# Reshaping a minibinder against bleomycin resistance protein

A tyrosine stands out on a strand of bleomycin resistance protein, the target of this study. Acidic side chains lie nearby, and an adjacent helix offers a hydrophobic patch.

Target sequence: MKMIAAIPRFPVSLIQESILFYHKMGFEIVYSDSEYAILSMDKVEIHLFKWSETEGISKLVAQSCRIHVKKVEQFYEKYKDMNIIHPNGVLTRQNWGELDFTIIDLDNNAINFFQ

Starting minibinder, 91 residues: DEERRIRRLEPLSRKNIRKFLRWRRGDDDDDDDDDDDIDITVTMTSAEADDDDNVYYLNFIARYGDEVLDIELLFYDGIVIGLDYEEIEPQ

A model of the two together, with the target as the first chain:
């Protein structure tokens, strides 16, 4: 028995707009239709699903994940130029030693990049 | 022109289609049983520009092992933003 990967799934309002957003970050599609997208960059995979808000029992809230990267400072400079850095997530050395930052997408999902 | 733009998109299409097919089969466990590097053939069957010069629909027949798929790619401004498929019966 072997686990292979953990894959974050993010709710989004408009699949194609989110694809364009993530493409600017360097992600490419693997699969996409109007309800779902599978994106990858290097060995990292992220799924997007269309969220239809319905009056019901629960609301699906924005999601988050962490992505381990090399050269986190270079990622930070690229994404800072896109004006997508989370206000509370600028590049910071944490007490436990990691250097990280956080971006926020069009639907308030968050990705924390760390080294 | 339109034909030159389509010709430029075709290699990108093949790249995306091969990536999709390998993902769909779970190729991280590529064990190459009896050395069946499964041949992937991709043949464009149509290419249409939308009224907007930035939007193209390209359709392909892809063969991957025993599977035959009809794949449609949607391009916006040279970027693949849609990849959908339908299995078709082997002919």
């Amino acid at each position: 028995m072997k686990m292979i990967a953990a894959i974050p799934r993010f709710p989004v309002s408009l699949i194609q707009e989110s694809i364009l957003f993530y493409h600017k970050m360097g992600f490419e599609i693997v699969y996409s239709d109007s309800e779902y997208a599978i994106l990858s960059m290097d060995k990292v995979e992220i799924h997007l699903f269309k969220w239809s808000e319905t009056e019901g029992i629960s609301k699906l809230v924005a999601q988050s994940c962490r992505i381990h990267v090399k050269k986190v400072e270079q990622f930070y400079e690229k994404y800072k130029d896109m004006n997508i850095i989370h206000p509370n997530g600028v590049l910071t050395r944490q007490n436990w030693g990691e250097l990280d930052f956080t971006i926020i997408d069009l639907d308030n999902n968050a990705i924390n990049f760390f080294q | 022109d339109e034909e030159r733009r389509i010709r430029r998109l075709e290699p990108l299409s093949r790249k995306n289609i091969r990536k999709f097919l390998r993902w769909r089969r779970g190729d991280d466990d590529d064990d190459d049983d009896d050395d069946d590097d499964i041949d992937i053939t991709v043949t464009m069957t149509s290419a249409e520009a939308d009224d907007d010069d930035n939007v193209y629909y390209l359709n392909f027949i892809a063969r991957y092992g025993d599977e035959v798929l009809d794949i449609e790619l949607l391009f916006y401004d040279g970027i693949v933003i849609g990849l959908d498929y339908e299995e078709i019966e082997p002919q």

The binder's first helix lay across the target's strands, while its fourth strand paired with the backbone of target Ser32 and reached the helical patch. All structures and binding outcomes here were computed, not measured. Each variant was built on the best design so far, called the parent sequence.

## 1. I81V/L83Q

In the binder's fourth strand, Ile81 rested against target Gln16, Ile19 and Leu20, and Leu83 against target Tyr31. Against the parent sequence, I81V/L83Q likely lost heavily on binding. No reliable bound arrangement emerged. Shrinking one hydrophobic side chain while making another polar may have removed too much buried surface.

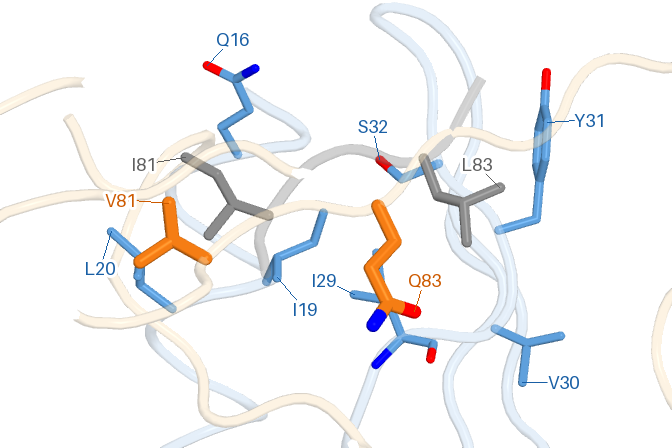
I81V/L83Q laid onto the parent's pose, with old side chains gray, new ones orange and target residues, including Leu20 and Tyr31, blue. Dashes in these pictures mark polar contacts in a single prediction; some don't hold up in repeat predictions, and the text doesn't count them.

## 2. D84V

Binder Asp84, further along that strand, sat close to the like charge of target Asp33. D84V was a predicted gain for binding and was carried forward. Valine settled against that aspartate, suggesting that removing a closely held negative charge had eased repulsion.

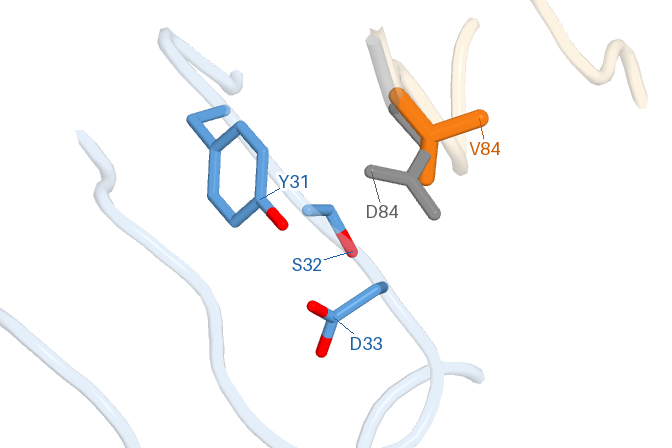
D84V beside target Tyr31, Ser32 and Asp33.

## 3. K15F/G82V

Lys15 in the binder's first helix now only grazed target Glu28, and Gly82 in its fourth strand brushed target Ile29 and Ser32. If tested, K15F/G82V was expected to fall far behind the parent sequence. The variant found no convincing placement. Replacing a positive charge with a ring beside an acidic residue was a possible cause, although neither change was isolated.

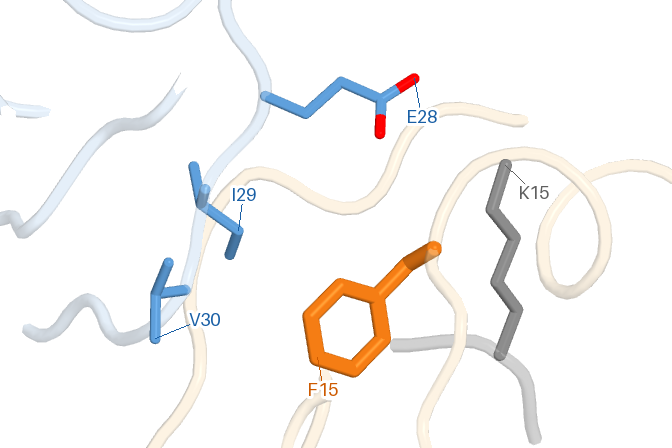
K15F laid onto the parent's pose, near target Glu28, Ile29 and Val30.

## 4. W23H

Trp23, in the binder's first helix, covered target Val30 and Ile38 and hydrogen-bonded to target Glu45. Against the parent sequence, W23H likely lost on binding. Histidine kept the same partners, so the contacts alone gave no explanation. Its smaller, more polar ring perhaps shielded the hydrophobic surface less well.

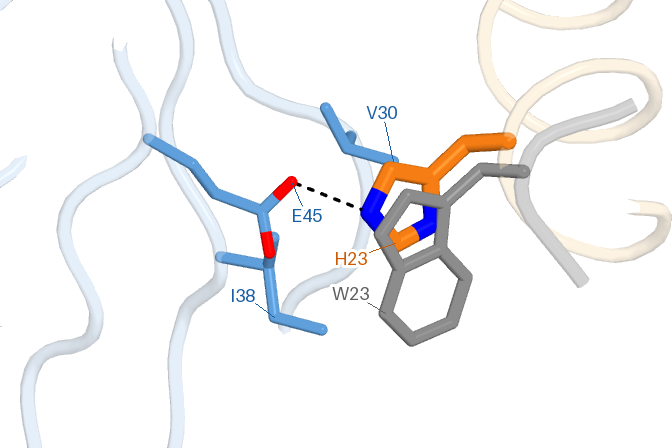
W23H with target Val30, Ile38 and Glu45.

## 5. D29Y/V84E

Binder loop residue Asp29 had no lasting target contact, while binder Val84 leaned on target Asp33. D29Y/V84E was a computed gain for binding, and both changes were kept.

The new tyrosine reached target Val30 and Ser40 and hydrogen-bonded to target Glu45, plausibly anchoring the loop. The glutamate stayed against target Asp33 despite restoring a negative charge. Being longer than aspartate, it may have held that charge further away, or the tyrosine may have outweighed its cost.

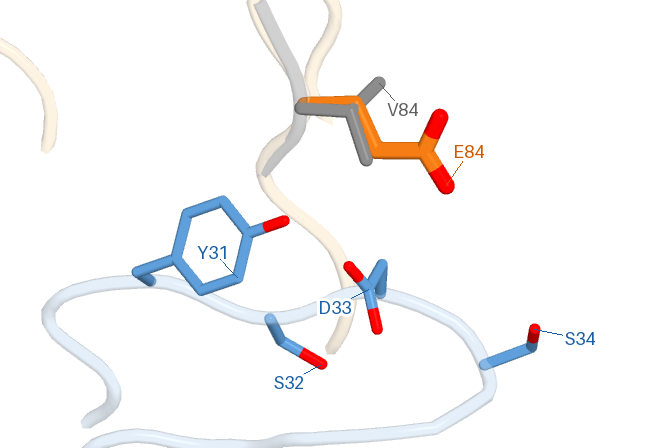
V84E near target Tyr31, Asp33 and Ser34.

## 6. I81L/L83A

Binder Ile81 occupied the target's helical patch, and binder Leu83 lay against target Tyr31. I81L/L83A was expected to trail the parent sequence by a wide margin.

Leucine retained the patch contacts, whereas alanine kept the backbone pairing but lost the tyrosine. Elsewhere, binder Asn16 gained a hydrogen bond to the backbone of target Ile29, and binder Asp30 lost its salt bridge to target Lys43. Reduced side-chain packing may have shifted the whole binder.

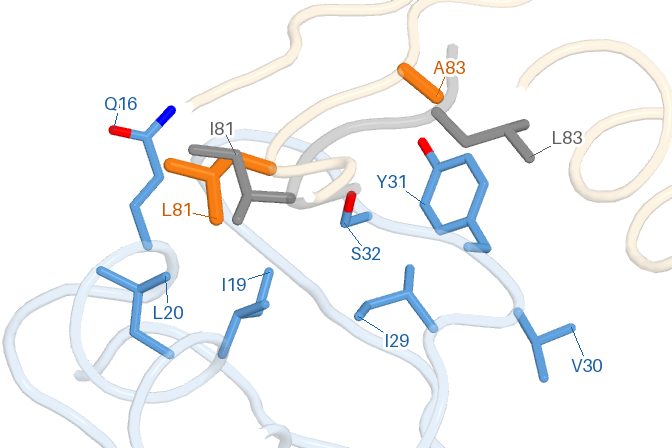
I81L/L83A with target Ile19, Leu20, Tyr31 and Ser32.

## 7. I79Y/G82E

In the binder's fourth strand, Ile79 touched target Leu20 and His23, while Gly82 made only glancing contact. Against the parent sequence, I79Y/G82E likely lost in predicted binding. Tyrosine kept only the histidine contact. Glutamate hydrogen-bonded to target Gln16 and met target Asp33, which binder Glu84 no longer touched. The added hydrogen bond apparently could not repay the lost packing or the crowding of acidic groups.

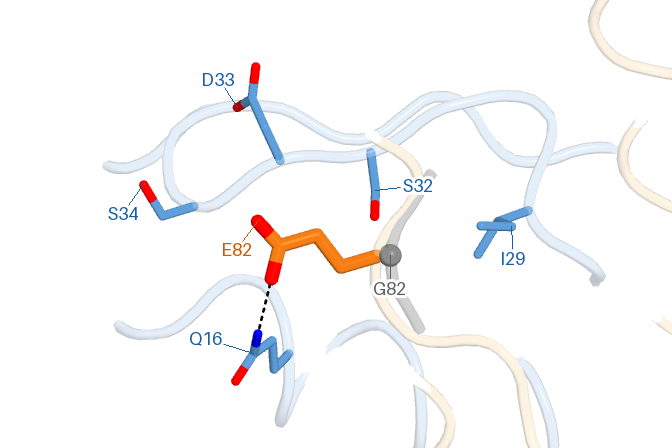
G82E among target Gln16, Ser32 and Asp33.

## 8. Y29F/I79V

Binder Tyr29 contacted target Val30, Ser40 and Glu45, and binder Ile79 met target Leu20 and His23. Y29F/I79V was a modelled loss for binding. Valine preserved both its contacts, but phenylalanine, lacking the hydroxyl, lost the hydrogen bond and touched only target Ser40. This suggested that the loop needed the hydroxyl as well as the ring.

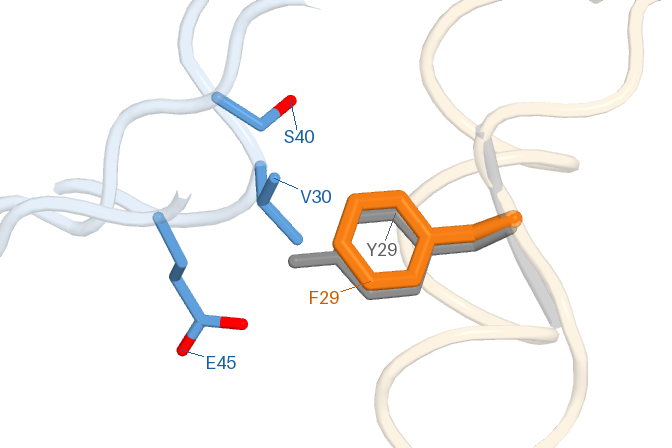
Y29F with target Val30, Ser40 and Glu45.

## 9. V80L/L83V

On the binder's fourth strand, Val80 rested on target Ile29 and Leu83 on target Tyr31. In a test, V80L/L83V was expected to finish behind the parent sequence. Both contacts survived, as did the backbone pairing, but binder Glu84 lost touch with target Asp33. Redistributing bulk may have altered how the strand sat.

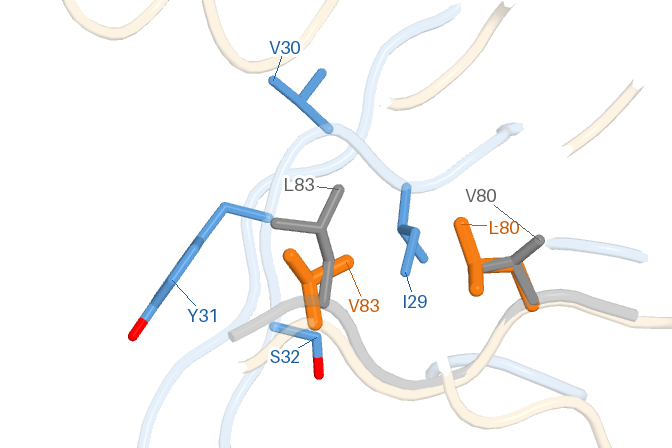
V80L/L83V beside target Ile29, Tyr31 and Ser32.

## 10. K19M/L83E

Lys19, in the binder's first helix, lay over target Val30 and hydrogen-bonded to target Ser40; binder Leu83 adjoined target Tyr31. Against the parent sequence, K19M/L83E was predicted to lose badly on binding. No dependable complex was obtained. Methionine could not donate lysine's hydrogen bond, and both changes made the binder more negative, which probably suited this acidic site poorly.

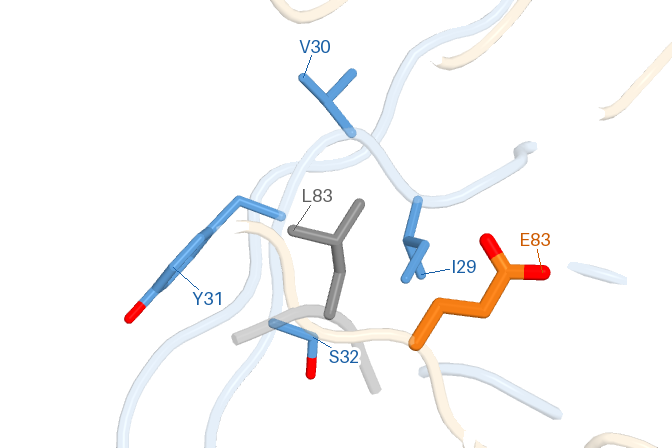
L83E laid onto the parent's pose, near target Tyr31 and Ser32.

## 11. Y76V/G82V

Tyr76, in the binder's third strand, touched target Leu20, while binder Gly82 skimmed target Ile29 and Ser32. Y76V/G82V was computed to be binding-neutral and was not kept. Binder Val76 made no persistent contact, and binder Val82 remained peripheral. The tyrosine therefore seemed dispensable, and the tolerance of G82V pointed toward K15F as the problem in variant 3.

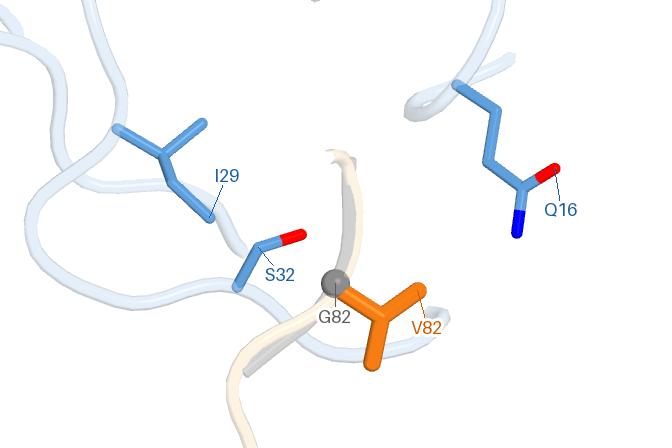
G82V near target Gln16, Ile29 and Ser32.

## 12. I79V/V80A

Binder Ile79 met target Leu20 and His23, and binder Val80 met target Ile29. If tested, I79V/V80A was expected to come out ahead, and it became the parent sequence. Both smaller residues kept their partners, although binder Tyr29 slipped off target Val30. The contacts did not explain the gain; less bulk perhaps let the strand seat more comfortably.

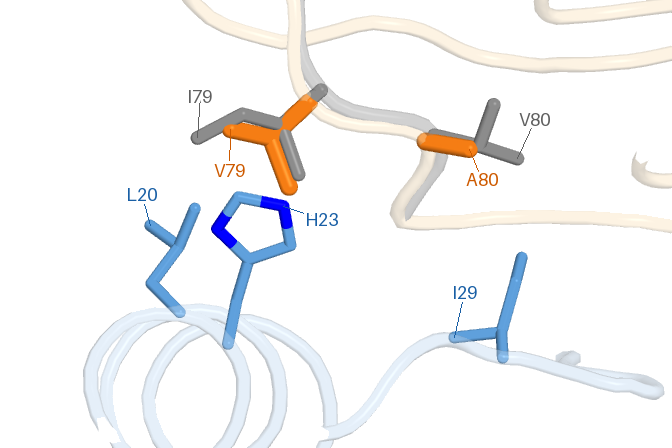
I79V/V80A with target Leu20, His23 and Ile29.

## 13. K15R/N16L

In the binder's first helix, Lys15 scarcely reached target Glu28, and Asn16 only brushed target Ile29. Against the parent sequence, K15R/N16L was a predicted winner on binding and was carried forward.

Arginine formed a salt bridge with target Glu28, leucine nestled against the same residue, and binder Lys19 regained a salt bridge to it. Engaging this glutamate probably outweighed the loss of contact between binder Leu83 and target Tyr31, though neither change could be credited alone.

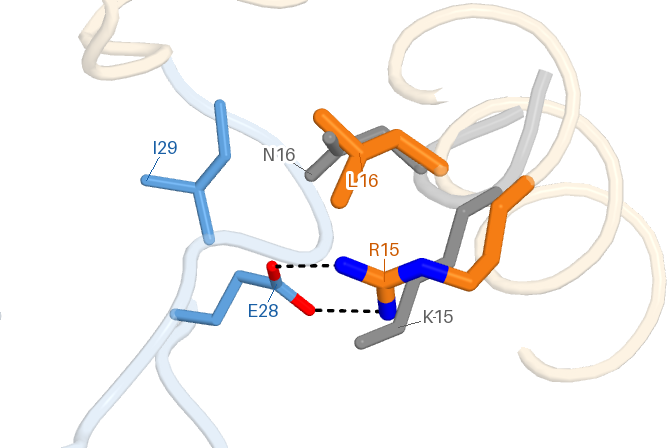
K15R/N16L beside target Glu28 and Ile29.

## 14. A80L/E84L

Binder Ala80 sat against target Ile29, and binder Glu84 against target Asp33. A80L/E84L was a large predicted loss for binding. Both leucines kept those partners, leaving the cause unclear. Leucine at binder position 80 had now appeared in two losing variants, hinting at limited room there.

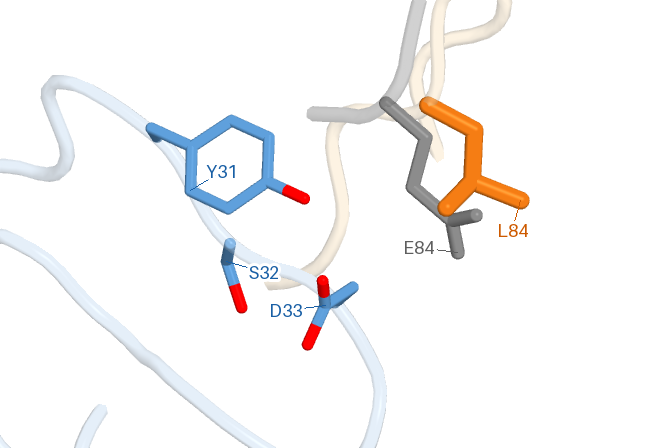
E84L with target Tyr31, Ser32 and Asp33.

## 15. I81R

Binder Ile81 nestled among target Gln16, Ile19 and Leu20. I81R was expected to come out far behind the parent sequence. Arginine made backbone hydrogen bonds with target Gln16 and Ser32 and still touched target Leu20, but lost target Ile19. Binder Tyr76 also left target Leu20. This single change suggested that a charged group was poorly suited to the hydrophobic patch.

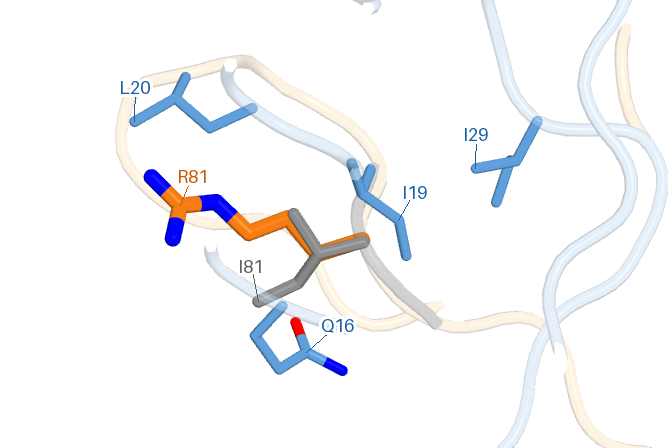
I81R among target Gln16, Ile19 and Leu20.

## 16. I81M/G82S

Binder Ile81 filled the helical patch, while binder Gly82 lightly touched target Ile29 and Ser32. Against the parent sequence, I81M/G82S tied on predicted binding and was not adopted. Methionine kept the patch contacts, serine hydrogen-bonded to the backbone of target Ser32, and binder Leu83 regained target Tyr31. A flexible, nonpolar chain could apparently stand in for isoleucine.

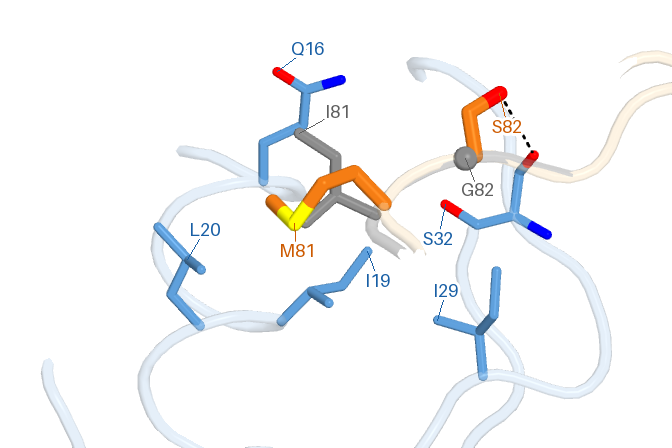
I81M/G82S with target Gln16, Ile19, Leu20 and Ser32.

## 17. Y76F/I81F

Binder Tyr76 and Ile81 shared target Leu20, with the isoleucine also touching target Gln16 and Ile19. Y76F/I81F was a computed loss for binding. Binder Phe76 held its contact and binder Leu83 recovered target Tyr31, but binder Phe81 lost target Leu20. A rigid ring may have followed the patch less well than an aliphatic chain.

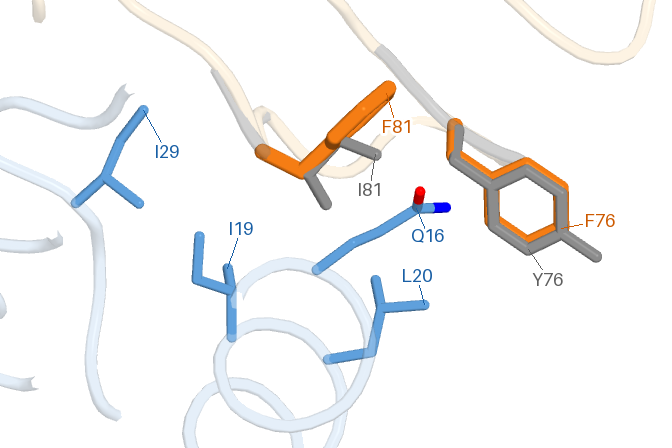
Y76F/I81F near target Gln16, Ile19 and Leu20.

## 18. E2V/D50N

Neither Glu2 in the binder's first helix nor Asp50 in one of its loops had a stable target contact. If tested, E2V/D50N was expected to finish level with the parent sequence, which was retained. The replacements also stayed out of the interface, presumably explaining the tie.

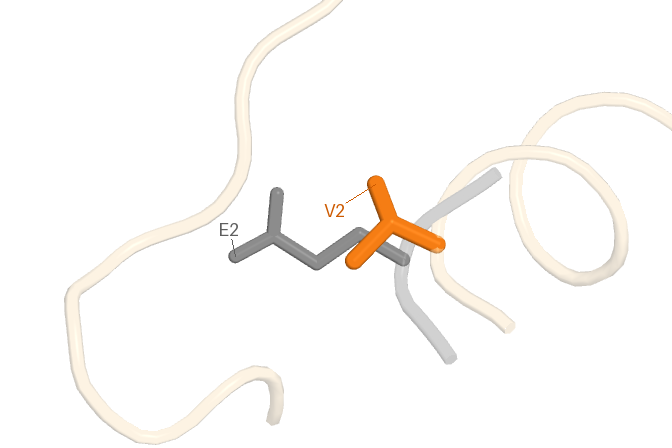
E2V, with no target residue close enough to be drawn.

## What this target wants from a binder

The best design was variant 13, which carried K15R/N16L/D29Y/I79V/V80A/D84E and was predicted to bind far better than the starting design.

Final sequence: DEERRIRRLEPLSRRLIRKFLRWRRGDDYDDDDDDDDIDITVTMTSAEADDDDNVYYLNFIARYGDEVLDIELLFYDGVAIGLEYEEIEPQ

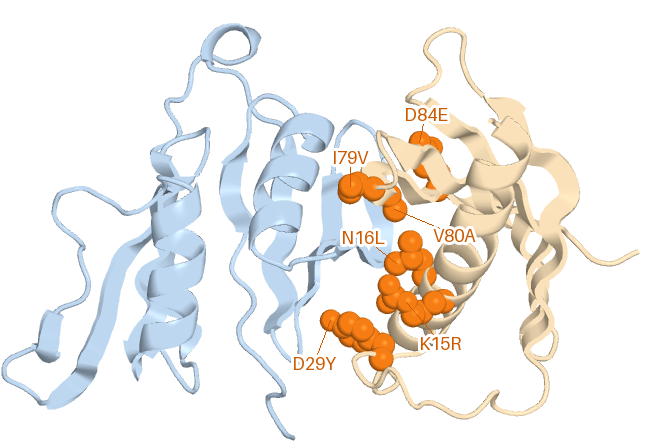
The final complex, with the target pale blue, the binder pale orange and side chains that differ from the start as orange spheres.

The predictions favored a binder strand paired with target Ser32, presenting isoleucine, or possibly methionine, at position 81 to target Gln16, Ile19 and Leu20. Compact residues suited binder positions 79 and 80 together. Leucine remained the safest choice at binder position 83, although every replacement came with another change. At binder position 84, valine beat aspartate, and glutamate was acceptable alongside the loop tyrosine.

On the binder's helix and loop, the models favored Arg15, Leu16 and Lys19 around target Glu28, with Trp23 and Tyr29 supplying both aromatic packing and hydrogen bonds to target Glu45. Binder Phe20 and Tyr85 contacted target Tyr31 but were never varied.

The predictions argued most directly against arginine at binder position 81 and histidine at 23. Paired changes also cautioned against rings at binder positions 79 and 81, leucine at 80, and removing the hydroxyl at 29 or the positive charges at 15 and 19.